# Recognizing a polar surface on 5-hydroxyisourate hydrolase

This site on bacterial 5-hydroxyisourate hydrolase offers little hydrophobic surface. Its strands and loops are rich in threonines and carboxylates, and a binder must compensate for the water it strips from them. Here the binder is an antibody Fv. All structures and outcomes come from a prediction model, and real binding may differ.

Target: MATLTSHTLNGTDGTHAGEIPVTLTNLTTSTVTFTAQMDEGGRLSENIDAKDIDPDAMYELVFDTAGYWAARNMPAAVTQIALRFAMTDPEGAYHMPVILNPNSYSMWTSR

Starting Fv: VH: QVQLQQSGGGLVQPGGSMKIFCAASGFDFKIKKFDWVRQSPEKGLEWVAEIWNKYKEYETYYAESVKGRFTITRDDSKSRMSLQMNSLRAEDTGIYYCSGVDEFIYYWGQGTTVTVSS VL: DIQLTQTPLSLPVSLGDQASISCRSSQSFSPLVQDIFGHWYLQKPGQSPKLLIYKLSERFSGVPDRFSGSGSGTDFTLKISSVEAEDLGVYFCSQSYKFLTFGGGTKLEIK

In silico complex, binder last:
Amino acid sequence: MATLTSHTLNGTDGTHAGEIPVTLTNLTTSTVTFTAQMDEGGRLSENIDAKDIDPDAMYELVFDTAGYWAARNMPAAVTQIALRFAMTDPEGAYHMPVILNPNSYSMWTSR
Amino acid sequence: QVQLQQSGGGLVQPGGSMKIFCAASGFDFKIKKFDWVRQSPEKGLEWVAEIWNKYKEYETYYAESVKGRFTITRDDSKSRMSLQMNSLRAEDTGIYYCSGVDEFIYYWGQGTTVTVSS
Amino acid sequence: DIQLTQTPLSLPVSLGDQASISCRSSQSFSPLVQDIFGHWYLQKPGQSPKLLIYKLSERFSGVPDRFSGSGSGTDFTLKISSVEAEDLGVYFCSQSYKFLTFGGGTKLEIK
């Protein structure tokens, strides 16, 4: 079983960026792996059955950030963040934290 | 460039059997999933069957109208998939397309005509 | 099963006209899902369906910019800003979220 985790932070004020819709897709088979929403603390934790992990596939995690900025009356040029990565270990732990701003973002992984 | 080349097809009597084929090139066949879609004047475009890759243990899915009669298979070493059609009925008449997908772009074969008639 | 209802069934036009074709889904999609899994095809006589628009609004390679796609709620639309002779044929909408389903087709033809 793999785990995919993320944390979204608001880079303008240092707070957690919660309630952002997210979708993970397998681009190789063109299918949805999961849909979810970041919690109030800006955290995501999804368990993915190892049978649903294709170690040769490219995955895309999309954060739909437009509504987050609109709710704060902040014009934003970055309205989605799309991260492409492989999950070569079906039993791996994958962490995709993001700092988001209206016109930029920073992403890193723990490895 | 992705290419899907179909073969087989033709005239068959009701209750008969037929196997049709699709050979693919231009992408890594063994990691993709594939579909068969058929087209008839009465029902238009209709999904028929789907086969997944080795990581989903070659799992298959079928439309209710063909379940139990049709079998989708693949041979990754030949980059080829097949549709075995048994107990054929007049309503199975149509043009059969194989389809593969990569990054939401669906690629289609040229079509294979299957005619089920006495 | 997700049913797609396509309108109109026949669309007679003069060359240079605008054309609009609608597709309605039996299920409502979230914006992220609709943006991923809605597609348009053109089929000319004796040919297989050819992809025009994927992911709701992305033009496939070689497709002219007079073609555009959009959607909201249960509906998505294909527009042709100025019809040319090569655009004549049968248009199909499609969804790929749960298996593949297709609209009934719209025949674009000269008046």

Numbering is sequential along each chain and follows no antibody scheme. Each step mutates the reference, the best design so far.

## 1. Heavy-chain N53E

Heavy-chain N53, in CDR-H2, hydrogen-bonds to target D54. With glutamate, the design ranks far worse and cannot be placed reliably on the target. The longer, negative side chain is probably repelled by this acidic loop.

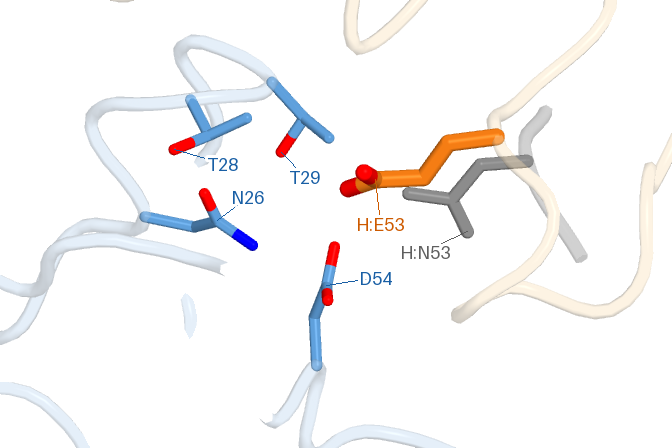
Heavy-chain N53E laid onto the earlier pose, with the old side chain gray, the new one orange, and target N26, T28, T29 and D54 blue. In every panel, a dashed line is a polar contact in that particular model; some don't hold up in repeat predictions, and the text doesn't count them.

## 2. Heavy-chain F104V and light-chain Y97A

Heavy-chain F104, in CDR-H3, lies against target T25, L27 and S30, while light-chain Y97, in CDR-L3, covers target V32. Shrinking both greatly reduces predicted binding. No dependable pose emerges, plausibly because aromatic surface is lost at one or both positions.

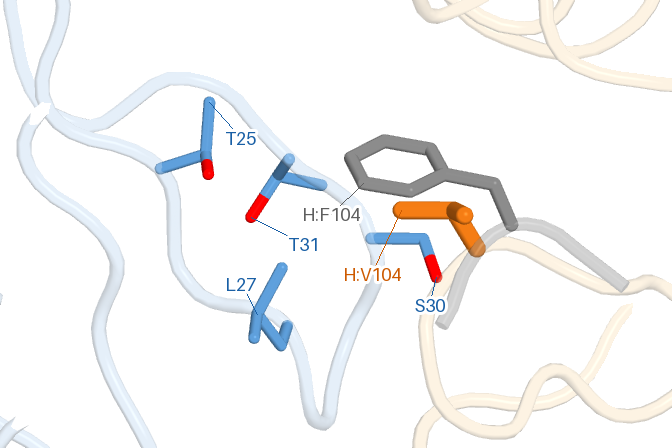
Heavy-chain F104V laid onto the earlier pose, near target T25, L27, S30 and T31.

## 3. Light-chain D35Q

Light-chain D35, in CDR-L1, only grazes target Q80. Glutamine is computed to be favorable and enters the reference. Its longer, neutral side chain hydrogen-bonds to Q80, and light-chain I36 and F37 now meet target T25, suggesting a better-seated loop.

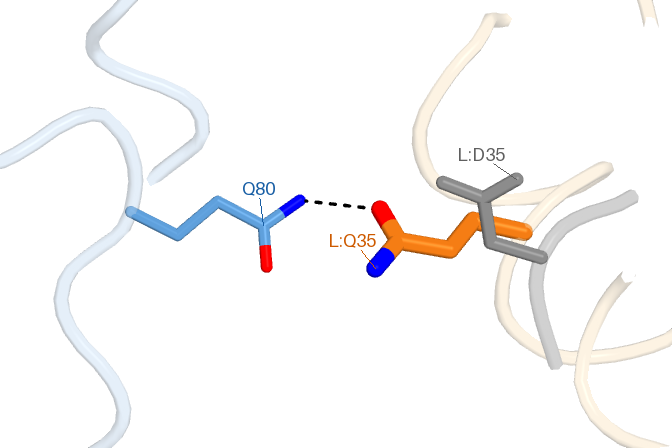
Light-chain D35Q beside target Q80.

## 4. Heavy-chain Y55H/F104Y

Heavy-chain Y55 lies along target D54, P55 and D56, hydrogen-bonding to the last, and heavy-chain F104 covers target T25, L27 and S30. The double mutant ranks better and becomes the reference.

Histidine hydrogen-bonds to the backbone of target K51 and I53. Tyrosine keeps the ring contacts and adds hydrogen bonds to target T25 and E60. Either mutation could help by satisfying polar groups that binding buries.

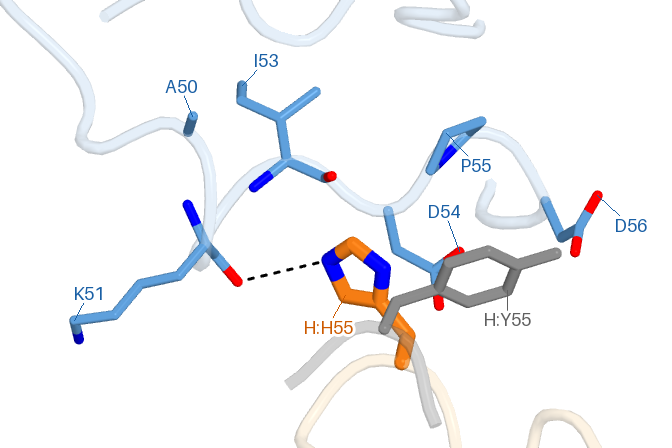
Heavy-chain Y55H with target K51, I53, D54, P55 and D56.

## 5. Heavy-chain H55N/Y104P

Asparagine replaces the histidine bonded to the target backbone, and proline the tyrosine bonded to target T25 and E60. Predicted binding is sharply reduced, and the pose becomes uncertain. Proline lacks both an aromatic ring and a backbone NH, a likely cost, though asparagine may contribute.

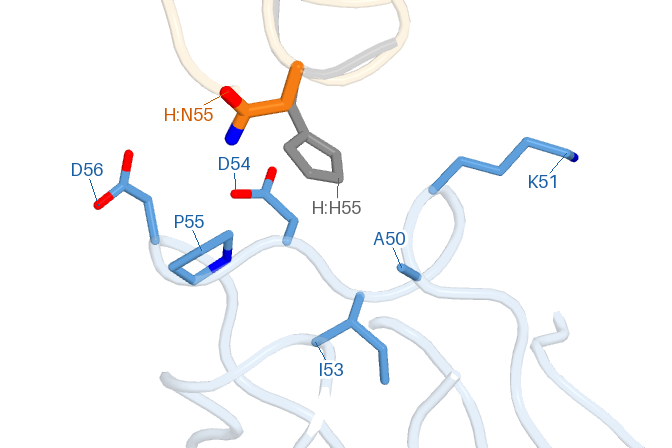
Heavy-chain H55N laid onto the earlier pose, near target K51, I53 and D54.

## 6. Heavy-chain K56L

Heavy-chain K56 forms a salt bridge with target D52. Leucine here ranks far worse. It merely brushes target K51, and the links from heavy-chain H55 to target K51 and heavy-chain E103 to target R84 also disappear. The charge pair may steady the wider interface.

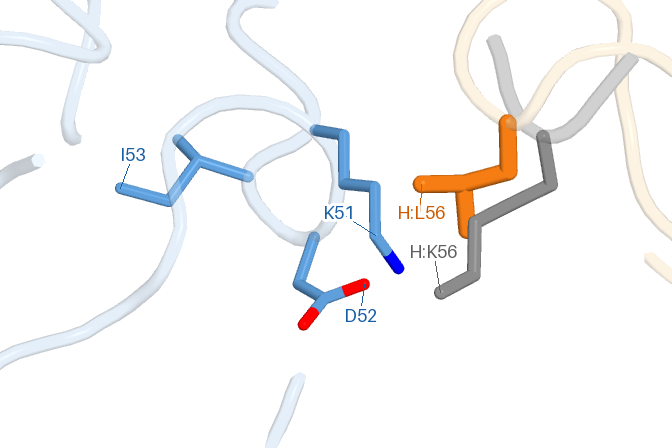
Heavy-chain K56L near target K51, D52 and I53.

## 7. Light-chain L32K/Y97D

Light-chain L32 rests on target V22, T23 and V62, and light-chain Y97 on target V32. Introducing charges at both is computed to be unfavorable. Lysine gains a salt bridge to target D64, but aspartate finds no lasting partner and light-chain Q35 loses its hydrogen bond. These losses apparently outweigh the new pairing.

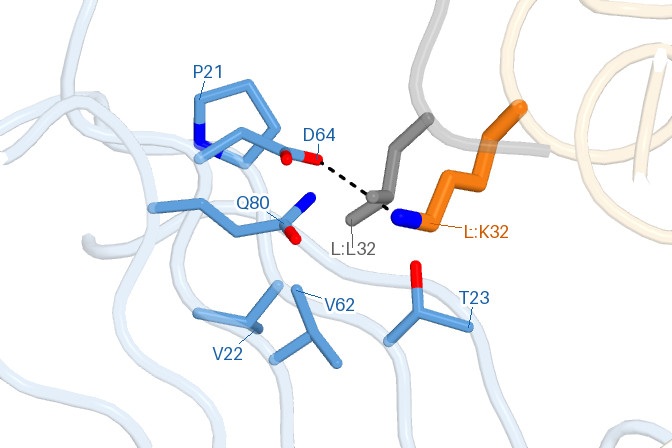
Light-chain L32K among target V22, T23, V62 and D64.

## 8. Heavy-chain Y104I and light-chain P31Q

Heavy-chain Y104 bonds to target T25 and E60, whereas light-chain P31 scarcely reaches target D64. The variant ranks far below the reference. Isoleucine retains only packing against target L27 and S30, and glutamine makes no stable contact. Losing the tyrosine is the likelier cause, although the two mutations are not separated.

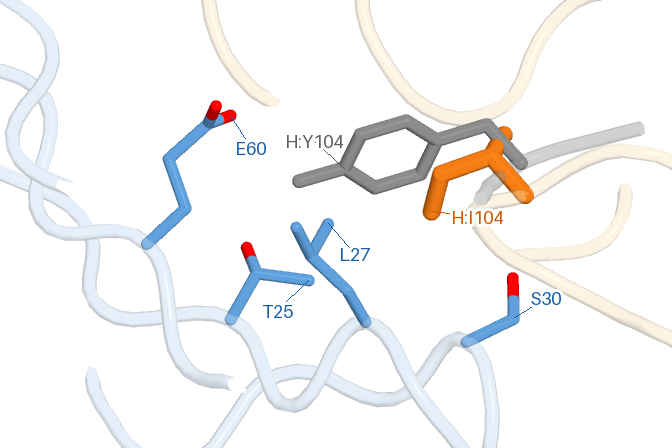
Heavy-chain Y104I with target T25, L27, S30 and E60.

## 9. Heavy-chain K32M

Heavy-chain K32, in CDR-H1, leans on target T28. Methionine, similar in length but uncharged, greatly reduces predicted binding. The contact vanishes, which seems too little to explain the effect; attraction to the acidic target may also matter.

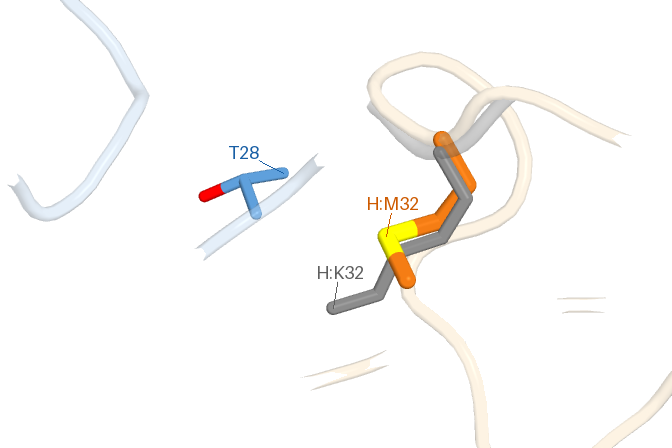
Heavy-chain K32M beside target T28.

## 10. Heavy-chain I31L and light-chain L32V

Heavy-chain I31 touches target T28, and light-chain L32 touches target V22, T23 and V62. Predicted binding is improved, and both mutations join the reference.

Leucine makes only glancing contacts, while valine sits against target T23, V62 and D64. Light-chain F37 gains packing with target S30 and T31, and heavy-chain Y104 with target E60, suggesting that the interface resettles. Heavy-chain N53 loses its hydrogen bond, so that bond appears dispensable.

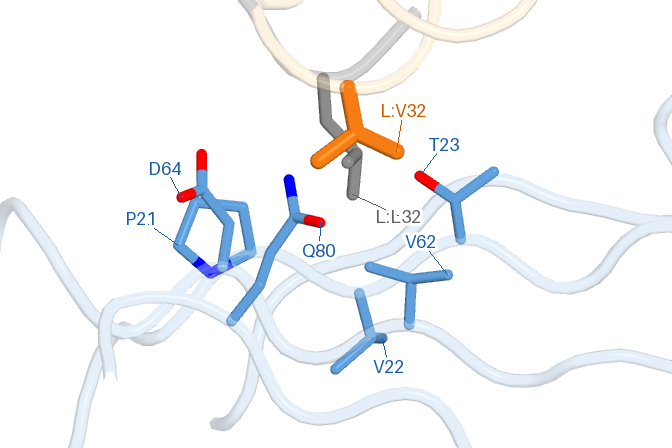
Light-chain L32V among target V22, T23, V62 and D64.

## 11. Heavy-chain K32R

Heavy-chain K32 still contacts target T28. With arginine, predicted binding is essentially unchanged, and the reference keeps lysine. Arginine preserves both contact and charge, which may be why it is tolerated where methionine is not.

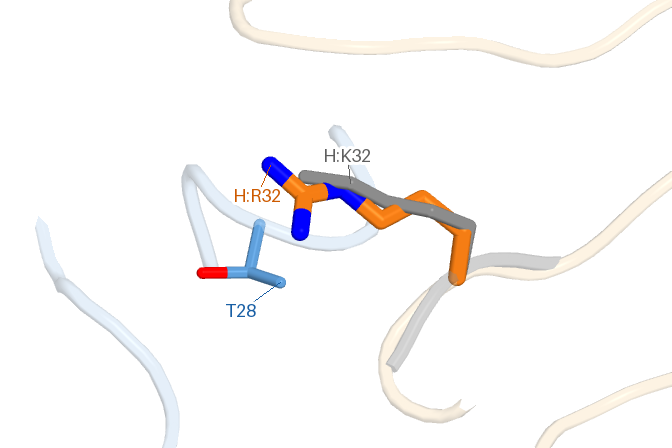
Heavy-chain K32R beside target T28.

## 12. Heavy-chain H55G/Y104F

These mutations remove the imidazole bonded to target K51 and I53 and the hydroxyl bonded to target T25 and E60. The pair is computed to be highly unfavorable. Phenylalanine keeps most of the packing, but those hydrogen bonds go, as does the salt bridge to target R84. Glycine may also loosen CDR-H2.

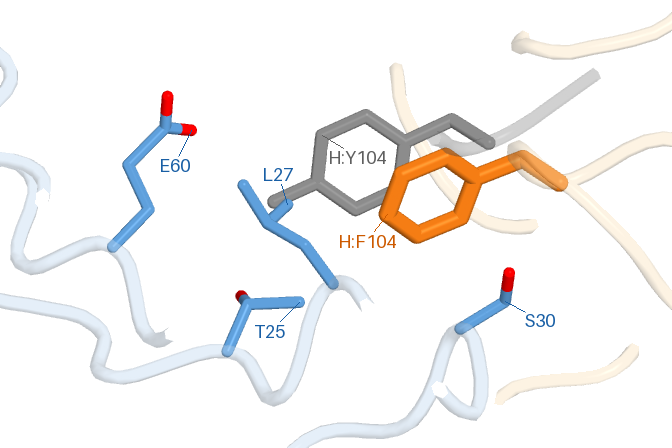
Heavy-chain Y104F with target T25, L27, S30 and E60.

## 13. Light-chain Q35S/I36L

Light-chain Q35 hydrogen-bonds to target Q80, and light-chain I36 skims target T25. The variant ranks about level and is not adopted. Serine keeps the bond, and leucine lightly touches target T25, E60 and V62. Gains and losses elsewhere may cancel.

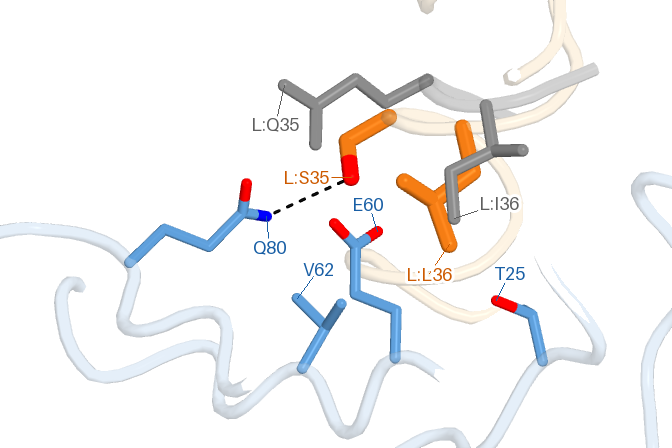
Light-chain Q35S/I36L with target T25, E60, V62 and Q80.

## 14. Light-chain Q35S

Light-chain Q35, the partner of target Q80, now changes alone. This design ranks worse. The hydrogen bond survives, so the contacts offer no clear explanation. Comparison with step 13 suggests that light-chain I36L offsets a cost of serine.

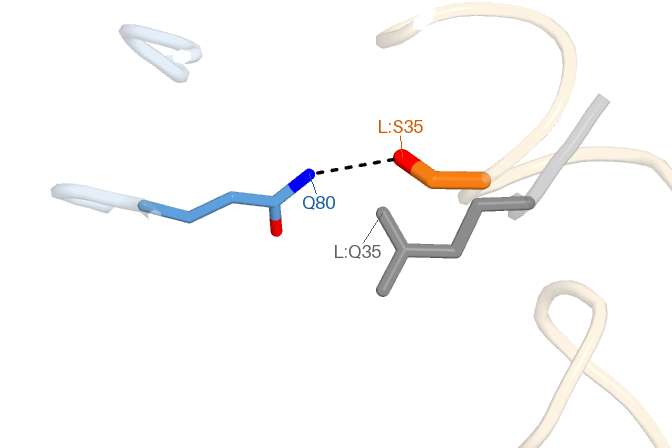
Light-chain Q35S beside target Q80.

## 15. Heavy-chain K33T/H55K

Heavy-chain K33 spans target T29 and T31, while heavy-chain H55 bonds to the backbone of target K51 and I53. Together the mutations reduce predicted binding. Threonine reaches only T29, and the new lysine keeps only the I53 hydrogen bond. Either loss could be responsible.

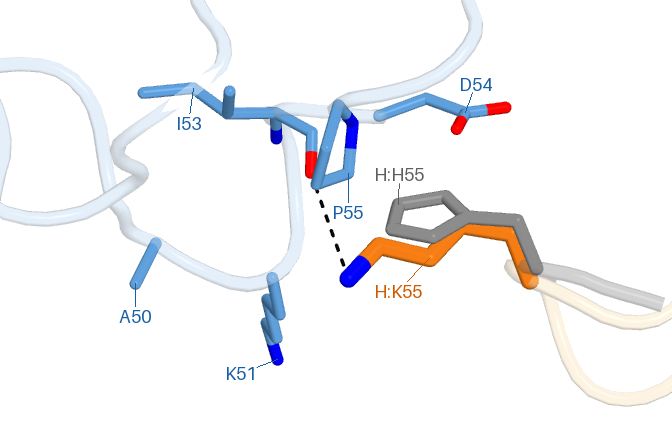
Heavy-chain H55K near target K51, I53 and D54.

## 16. Light-chain F60A

Light-chain F60, in CDR-L2, has no persistent contact with the target. Alanine leaves the ranking about the same, and the reference stands. It makes no contact either, consistent with a position outside the interface.

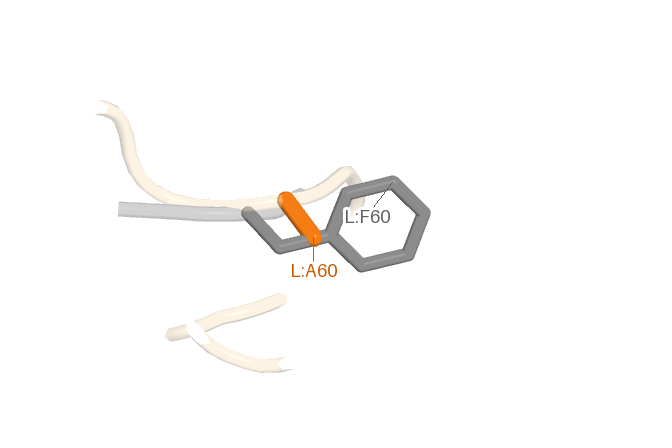
Light-chain F60A, with no target residue near enough to draw.

## What this target wants

The best design is that of step 10, which ranks far better than the start and has a confidently predicted interface. It carries heavy-chain I31L/Y55H/F104Y and light-chain L32V/D35Q.

Final Fv: VH: QVQLQQSGGGLVQPGGSMKIFCAASGFDFKLKKFDWVRQSPEKGLEWVAEIWNKHKEYETYYAESVKGRFTITRDDSKSRMSLQMNSLRAEDTGIYYCSGVDEYIYYWGQGTTVTVSS VL: DIQLTQTPLSLPVSLGDQASISCRSSQSFSPVVQQIFGHWYLQKPGQSPKLLIYKLSERFSGVPDRFSGSGSGTDFTLKISSVEAEDLGVYFCSQSYKFLTFGGGTKLEIK

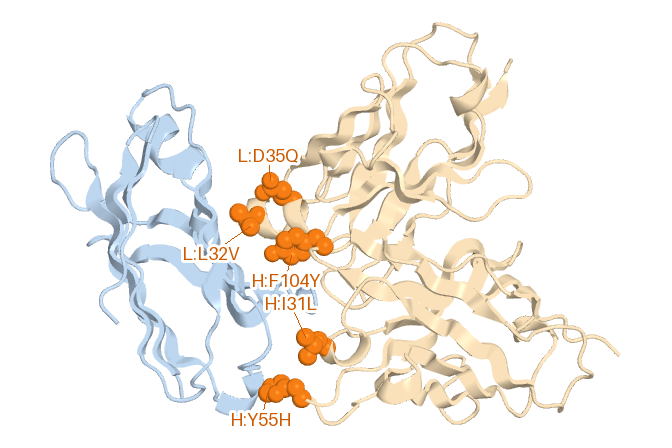
The final complex, with the target pale blue, the binder pale orange and the mutated side chains as orange spheres.

The predictions favor side chains that combine packing with hydrogen bonding: tyrosine at heavy-chain 104, against target T25, L27, S30 and E60, and histidine at heavy-chain 55, along the target backbone. Both are tested only alongside other mutations. Charge also appears to matter, with heavy-chain K56 facing target D52, heavy-chain E103 facing target R84, and lysine or arginine at heavy-chain 32.

On the light chain, they favor glutamine at 35 for target Q80, a compact aliphatic residue at 32, and retention of the aromatic F37 and Y97 over target V32.

They disfavor a carboxylate at heavy-chain 53, hydrophobic replacements for heavy-chain K32 or K56, and combinations that remove the ring at heavy-chain 55 or 104. A new salt bridge need not improve predicted binding when packing and hydrogen bonds are given up elsewhere.